# Varying a nanobody against a heme-binding protein

Target, a heme-binding protein or one domain of it: MRKIITHEAAFAALEAGAKKAREICEPSSLAIVDAGGNLLAFMRVDDAALATGDIAEGKAYTALALRSPTSNWLEIVQPGGALFGLEALGGKKPFVVFGGGLPVVTDGKVIGGVGVSGGPVDADVAIATAMTEALQISLA

Starting nanobody: QLQLVESGGGLVQAGGSMRLSCAASGSISSLVVGWHRQAPGKQRELVAAIINFVKSYMDSVKGRFTISRDNTKNTVYLQMNSLKVEDTAVYYCARGFLGDDSKFYWGQGTQVTVSS

Here is the predicted structure of the unmutated complex.
Amino acid sequence: MRKIITHEAAFAALEAGAKKAREICEPSSLAIVDAGGNLLAFMRVDDAALATGDIAEGKAYTALALRSPTSNWLEIVQPGGALFGLEALGGKKPFVVFGGGLPVVTDGKVIGGVGVSGGPVDADVAIATAMTEALQISLA
Amino acid sequence: QLQLVESGGGLVQAGGSMRLSCAASGSISSLVVGWHRQAPGKQRELVAAIINFVKSYMDSVKGRFTISRDNTKNTVYLQMNSLKVEDTAVYYCARGFLGDDSKFYWGQGTQVTVSS
Repeated sequence: MRKIITHEAAFAALEAGAKKAREICEPSSLAIVDAGGNLLAFMRVDDAALATGDIAEGKAYTALALRSPTSNWLEIVQPGGALFGLEALGGKKPFVVFGGGLPVVTDGKVIGGVGVSGGPVDADVAIATAMTEALQISLA
Repeated sequence: QLQLVESGGGLVQAGGSMRLSCAASGSISSLVVGWHRQAPGKQRELVAAIINFVKSYMDSVKGRFTISRDNTKNTVYLQMNSLKVEDTAVYYCARGFLGDDSKFYWGQGTQVTVSS
């Protein structure tokens, strides 16, 4: 039986992400995509720059589509790397190949993605991690 | 010590098919694979990739090229169908590992020439 991210779980994850963003003082956009890569939930925390919205959604999509944290790609996509040019292989839009996107995994399967953009990459990852932890609790 | 050897290139008429191979000297689990090509006077470009089990392609080769992996032979393939003159290039296999440092392995390249 495949689990899906419910809107209730997604709302709880957005709240957890927003709380983490406030705690570390990094206003951010927060995005969650479902197993089909479609936007399920979105929040732009107050004072987050407008551009962070599309970036957060791109991170969520990329984490789902490539089944991996988006931080894994930064080194491998450099000139001379095995996947230089990976951004252009994205389907709906270019892949986002820097950190802040995490796959949502249950029972060994990727069922969605989360993405965060607002501050430094380590802050984006911390907020995204809080979101995935909240999703795991909600979907248990 | 991982070594990569490409093979299968050559001359083919437009509309034809060709299969490139990229053999590895060692067992590789969880491999990142990219097939790149470089036409004369142009920059090298990524045409197809496997990341774990996810396959991705550049727009101009979608539906014509298929990347695949045979783990029992430590070999990756690029099946190229409906070839066009614009596909003429040296094709390179590149491999790396998820979560590893910046070490990447490249083959020597194999020439693909598509004649009209």

The target site combines hydrophobic helix residues, including Leu66, Trp73, Ile76, Leu86 and Leu89, with a glycine-rich loop spanning Gly80 to Gly85. The nanobody meets it with its framework and all three binding loops (CDR1 to CDR3). Numbering is sequential along each chain rather than by an antibody scheme.

All structures and outcomes here are computed predictions, untested by experiment.

## 1. Y57L

The binder's Tyr57, in CDR2, only grazes target Leu89. With leucine there, predicted binding is reduced. The mutant has no reliable pose, and so faint a contact does not explain the loss.

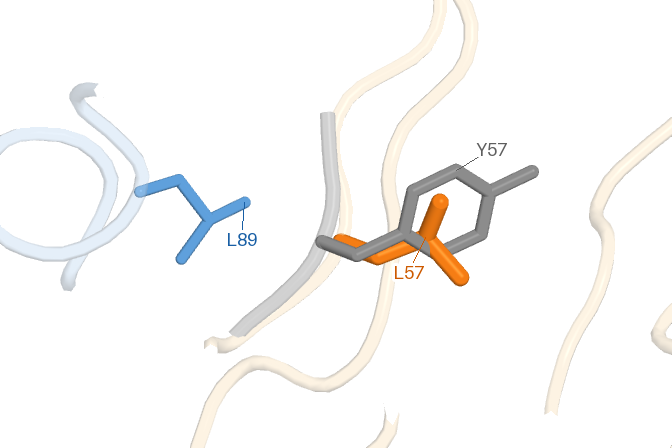
Y57L overlaid on the earlier pose near target Leu89, with the old side chain gray, the new one orange and target residues blue. The close-ups each come from a single predicted structure, whose polar contacts are dashed; the discussion ignores those that don't recur across predictions.

## 2. F104S

In CDR3, Phe104 rests against target Ile76, Gly81 and Ala82. The serine mutant scores below the start and cannot be placed confidently. Serine may offer too little nonpolar surface for this patch.

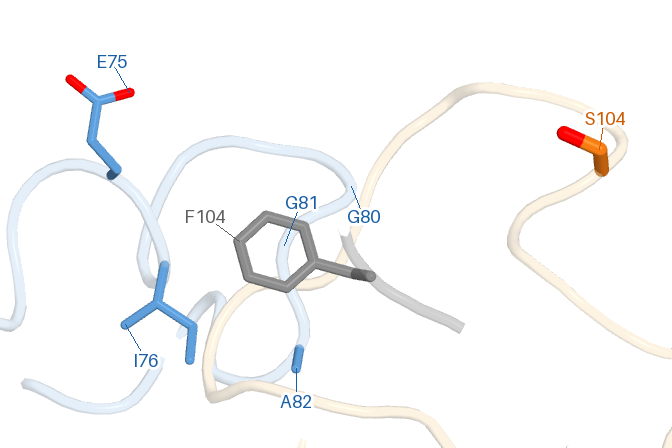
F104S overlaid on the earlier pose, beside target Ile76, Gly81 and Ala82.

## 3. S102F

Ser102 of CDR3 brushes target Glu75. Swapping in phenylalanine is predicted to destabilize the complex. No clear pose emerges, but a large hydrophobic ring may be a poor neighbor for a charged carboxylate.

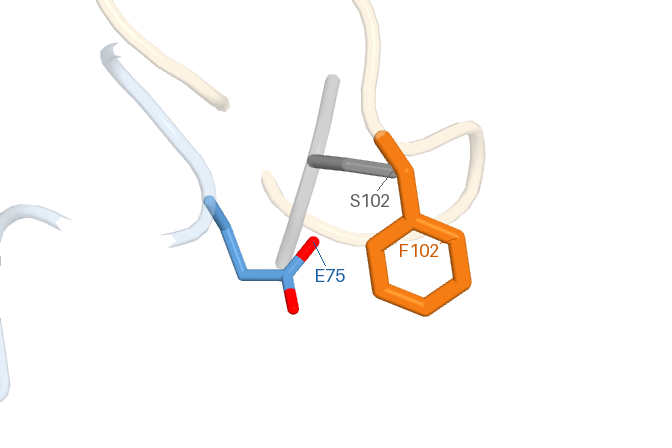
S102F overlaid on the earlier pose, near target Glu75.

## 4. A94W

At the base of CDR3, Ala94 sits against target Ala82. Tryptophan reduces predicted binding and leaves the placement uncertain. There is probably too little room for it beside the target loop.

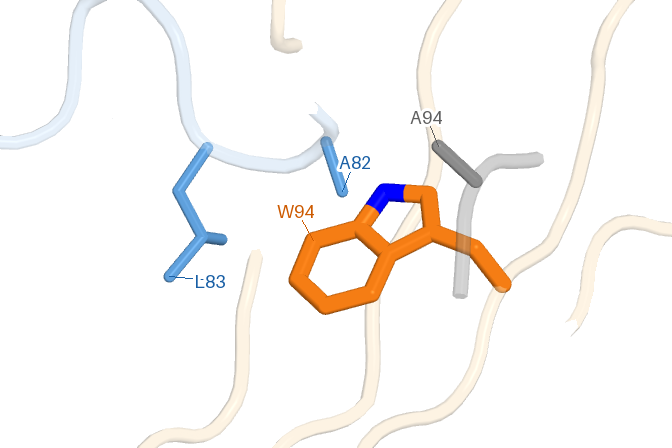
A94W with target Ala82 and Leu83.

## 5. G34R, S56K, Y57W

Gly34 in CDR1 lightly touches target Ala82 and Leu83. In CDR2, Ser56 lies against target Leu89, which Tyr57 skims. This mutant scores below the start, with no dependable pose. Long, charged side chains may suit this nonpolar surface poorly, though no single swap can be blamed.

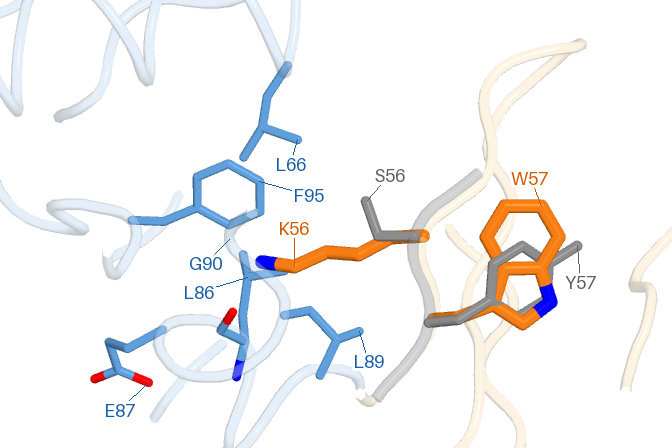
S56K and Y57W overlaid on the earlier pose, near target Leu86, Leu89 and Phe95.

## 6. V54L, L98D, F104S

Val54 in CDR2 contacts target Leu66 and Arg67. In CDR3, Leu98 meets target Trp73, and Phe104 covers target Ile76, Gly81 and Ala82. Together the swaps are predicted to destabilize the complex, and the new contacts are uncertain. F104S was already unfavorable alone, and a charge beside the target's tryptophan may also be costly.

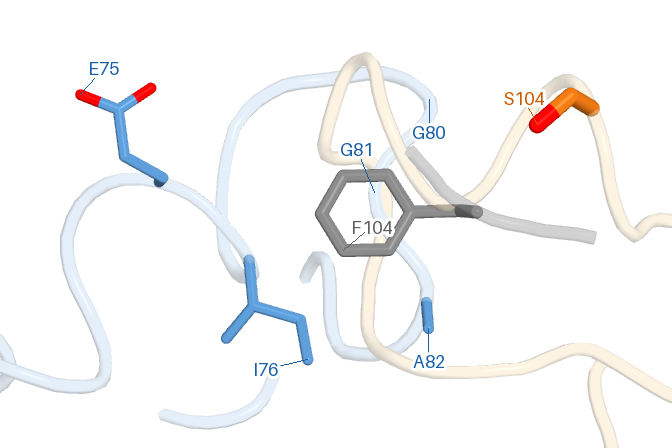
F104S from this mutant overlaid on the earlier pose, near target Ile76, Gly81 and Ala82.

## 7. S56L

The small, polar Ser56 of CDR2 lies against target Leu89. With leucine, predicted binding is greatly improved, and this becomes the best design so far.

Leu56 keeps that contact and also reaches target Phe95. Elsewhere, framework Trp106 gains packing against target Gly80. Leucine probably buries hydrophobic target surface that serine could not cover, and because the swap comes alone, the gain belongs to it.

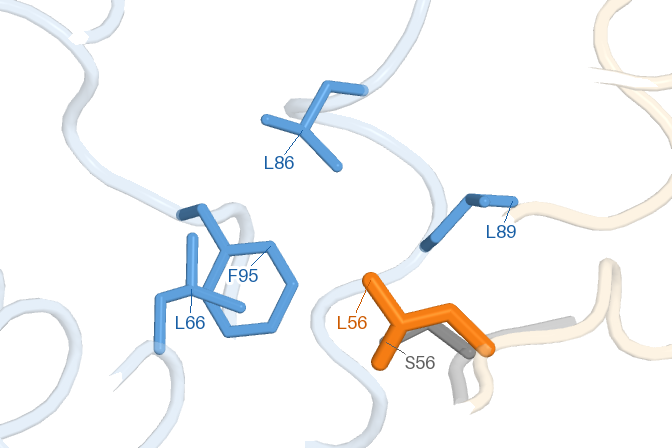
S56L among target Leu66, Leu86, Leu89 and Phe95.

## 8. A49L, A94F, G96I

Three small binder residues grow. Ala49 in CDR2 grazes target Leu83 and Leu89. In CDR3, Ala94 contacts target Ala82, and Gly96 brushes target Ile76 and Ala82. The mutant scores far below the S56L design and has no trustworthy pose. Crowding is a plausible cause, as with A94W, but the three effects cannot be separated.

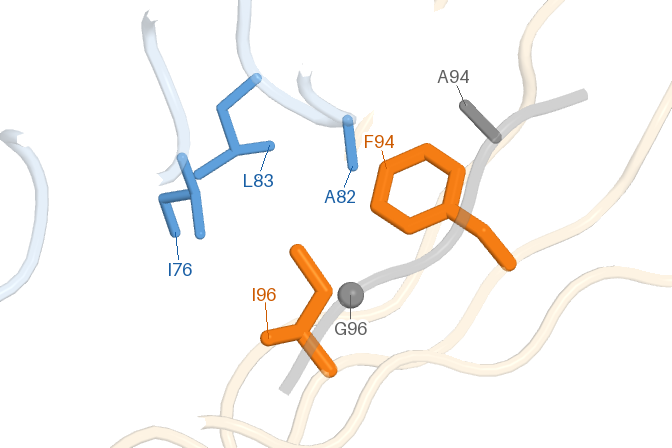
G96I and A94F with target Ile76, Ala82 and Leu83.

## 9. V54L, G96V, S102F

In the best design so far, Val54 of CDR2 contacts target Arg67. In CDR3, Gly96 skims target Ile76 and Ala82, and Ser102 skims target Glu75. Predicted binding is reduced.

Each new side chain finds a partner: Leu54, Val96 and Phe102 meet target Leu66, Ala82 and Glu75, respectively. However, binder Val32 loses target Ile76, binder Ile51 loses target Leu66, and binder Leu56 loses target Phe95. The added bulk may shift the nanobody away from its established packing.

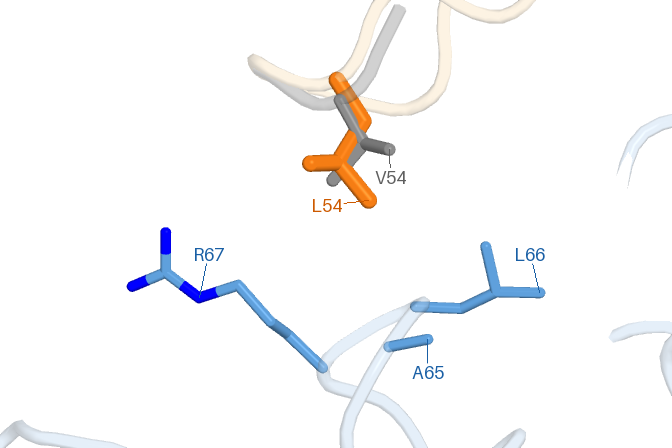
V54L beside target Ala65, Leu66 and Arg67.

## 10. F104S

This CDR3 swap is now made in the S56L design, where Phe104 contacts target Glu75, Ile76 and Gly81. It is predicted to destabilize the complex strongly, and no reliable pose results. Again, serine seems unable to replace the lost packing.

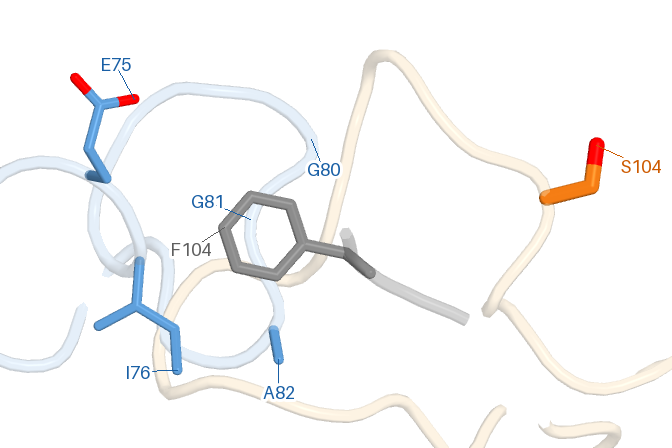
F104S overlaid on the earlier pose, near target Glu75, Ile76 and Gly81.

## 11. F104T

The same Phe104, lying against target Glu75, Ile76 and Gly81, becomes threonine. The mutant scores above the best design so far, and F104T is carried forward with S56L.

Thr104 nestles against target Gly81 and Ala82 and hydrogen-bonds to the Ala82 backbone, while binder Leu98 gains contact with target Ile76. Serine also has a hydroxyl, so threonine's extra methyl group probably makes the difference, supplying packing and helping to orient the hydrogen bond.

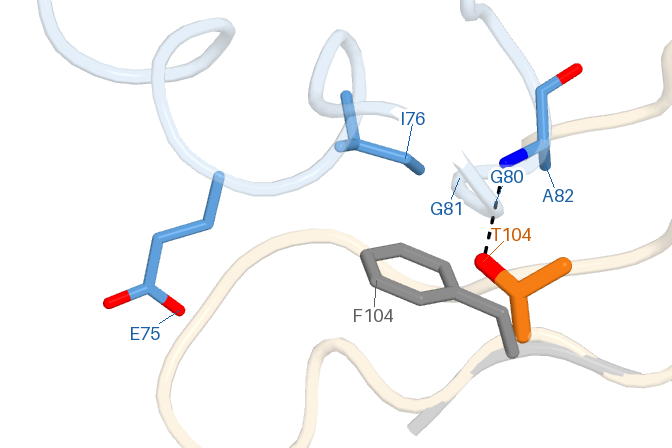
F104T with target Ile76, Gly81 and Ala82.

## 12. V33A, F53D, V54L

Val33 in CDR1 grazes target Leu83. In CDR2, Phe53 has no consistent target partner, and Val54 contacts target Arg67. The combination is predicted to stabilize the complex, so all three swaps join the best design so far.

Ala33 still only grazes target Leu83, and Asp53 makes no steady contact. Leu54 now leans on target Leu66, while binder Ile51 loses target Leu86. Leucine's longer reach may help, as may a polar residue off the interface. Neither is isolated, and V54L also appeared in two lower-scoring mutants.

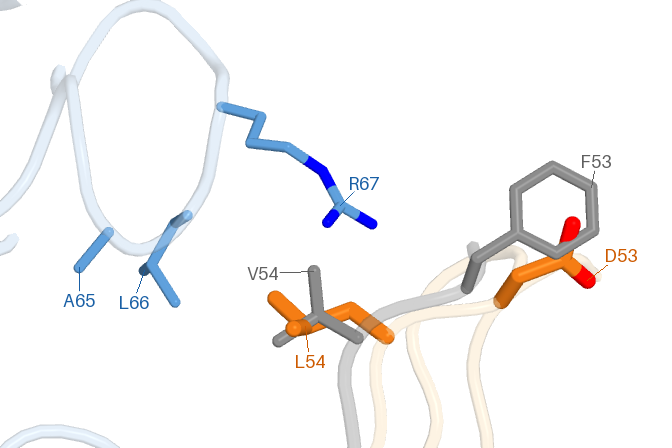
V54L and F53D with target Ala65, Leu66 and Arg67.

## 13. G34A

Gly34 of CDR1 lightly touches target Ala82. With alanine, predicted binding is essentially unchanged, and the swap is not kept. Ala34 brushes target Ala82 and Leu83, suggesting that a methyl group fits but adds little.

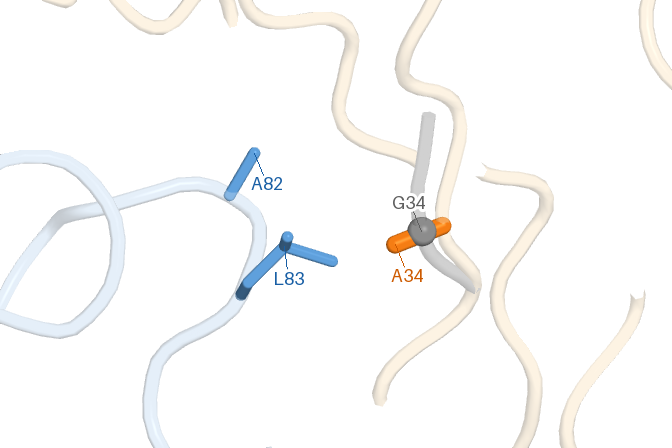
G34A beside target Ala82 and Leu83.

## 14. Y57F

Tyr57 of CDR2, which skims target Leu89, loses its hydroxyl. The mutant scores about level with the best design so far, and tyrosine stays. Phe57 makes the same faint contact. Given the earlier Y57L result, the ring may matter more than the hydroxyl, perhaps by supporting the binder's own shape.

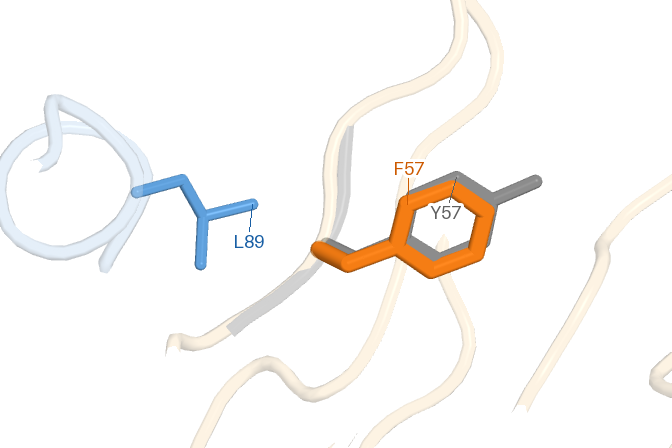
Y57F near target Leu89.

## 15. V32F, G34Q, L54K

In CDR1, Val32 fits against target Ile76 and Leu83, and Gly34 grazes target Ala82. Leu54 of CDR2 contacts target Leu66. Predicted binding is sharply reduced, with no convincing pose. The larger CDR1 residues may crowd the target loop, and lysine brings charge to a hydrophobic contact, but their separate costs are unknown.

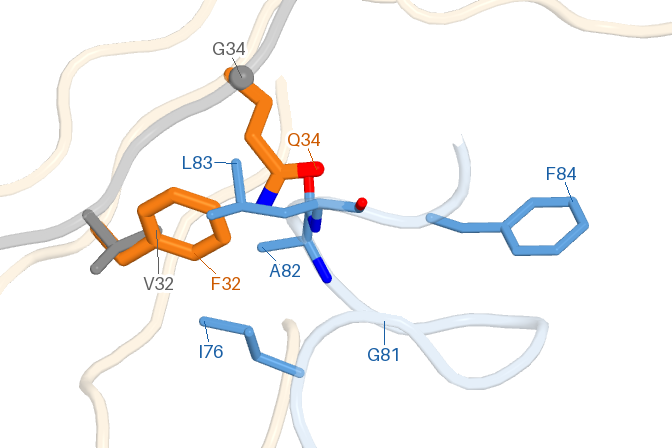
V32F and G34Q overlaid on the earlier pose, near target Ile76, Ala82 and Leu83.

## 16. F97V

Phe97 in CDR3 just reaches target Ile76. Valine leaves predicted binding about the same and is not adopted. Its contact is similarly faint, so the ring probably contributes little to the interface.

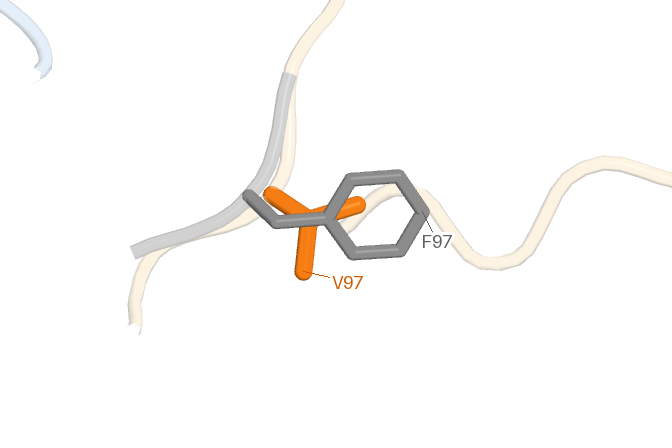
F97V, with no target residue close enough to be drawn.

## The best design and what the target wants

The best design overall is mutant 12: QLQLVESGGGLVQAGGSMRLSCAASGSISSLVAGWHRQAPGKQRELVAAIINDLKLYMDSVKGRFTISRDNTKNTVYLQMNSLKVEDTAVYYCARGFLGDDSKTYWGQGTQVTVSS

It carries V33A, F53D, V54L, S56L and F104T. It scores far above the start, and its interface is predicted with moderate confidence.

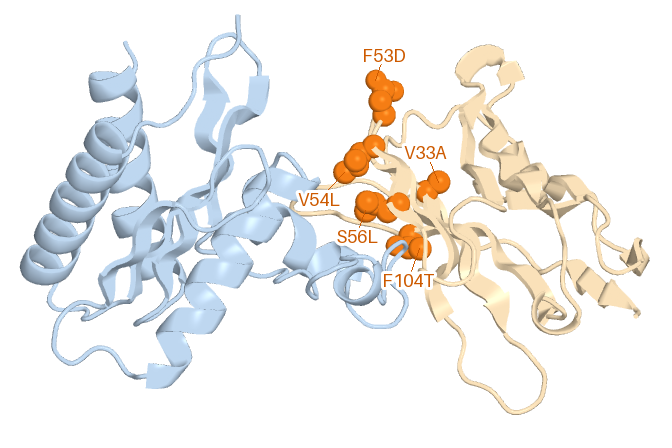
The whole final complex, with the target pale blue, the binder pale orange and side chains that differ from the start as orange spheres.

The predictions favor medium-sized aliphatic side chains over the target's hydrophobic surface. The clearest case is binder Leu56, against target Leu89 and Phe95. Binder Val32, Ile51 and Leu98 together cover target Trp73, Ile76 and Leu83. Framework Leu46 meets target Leu83, Gly85, Leu86 and Leu89, and binder Leu54 meets target Leu66.

Along the glycine-rich loop, the predictions favor compact packing and hydrogen bonds to the backbone. Binder His36 and Thr104 bond to target Ala82, and binder Trp106 bonds to target Gly80. At binder position 104, threonine is preferred to phenylalanine, and serine is disfavored.

The predictions also favor keeping an aromatic ring at binder position 57 and avoiding large rings at 94 and 102. Bulk at 34, 49 and 96, and charge at 54, 56 and 98, look risky too, though that evidence comes only from combined swaps.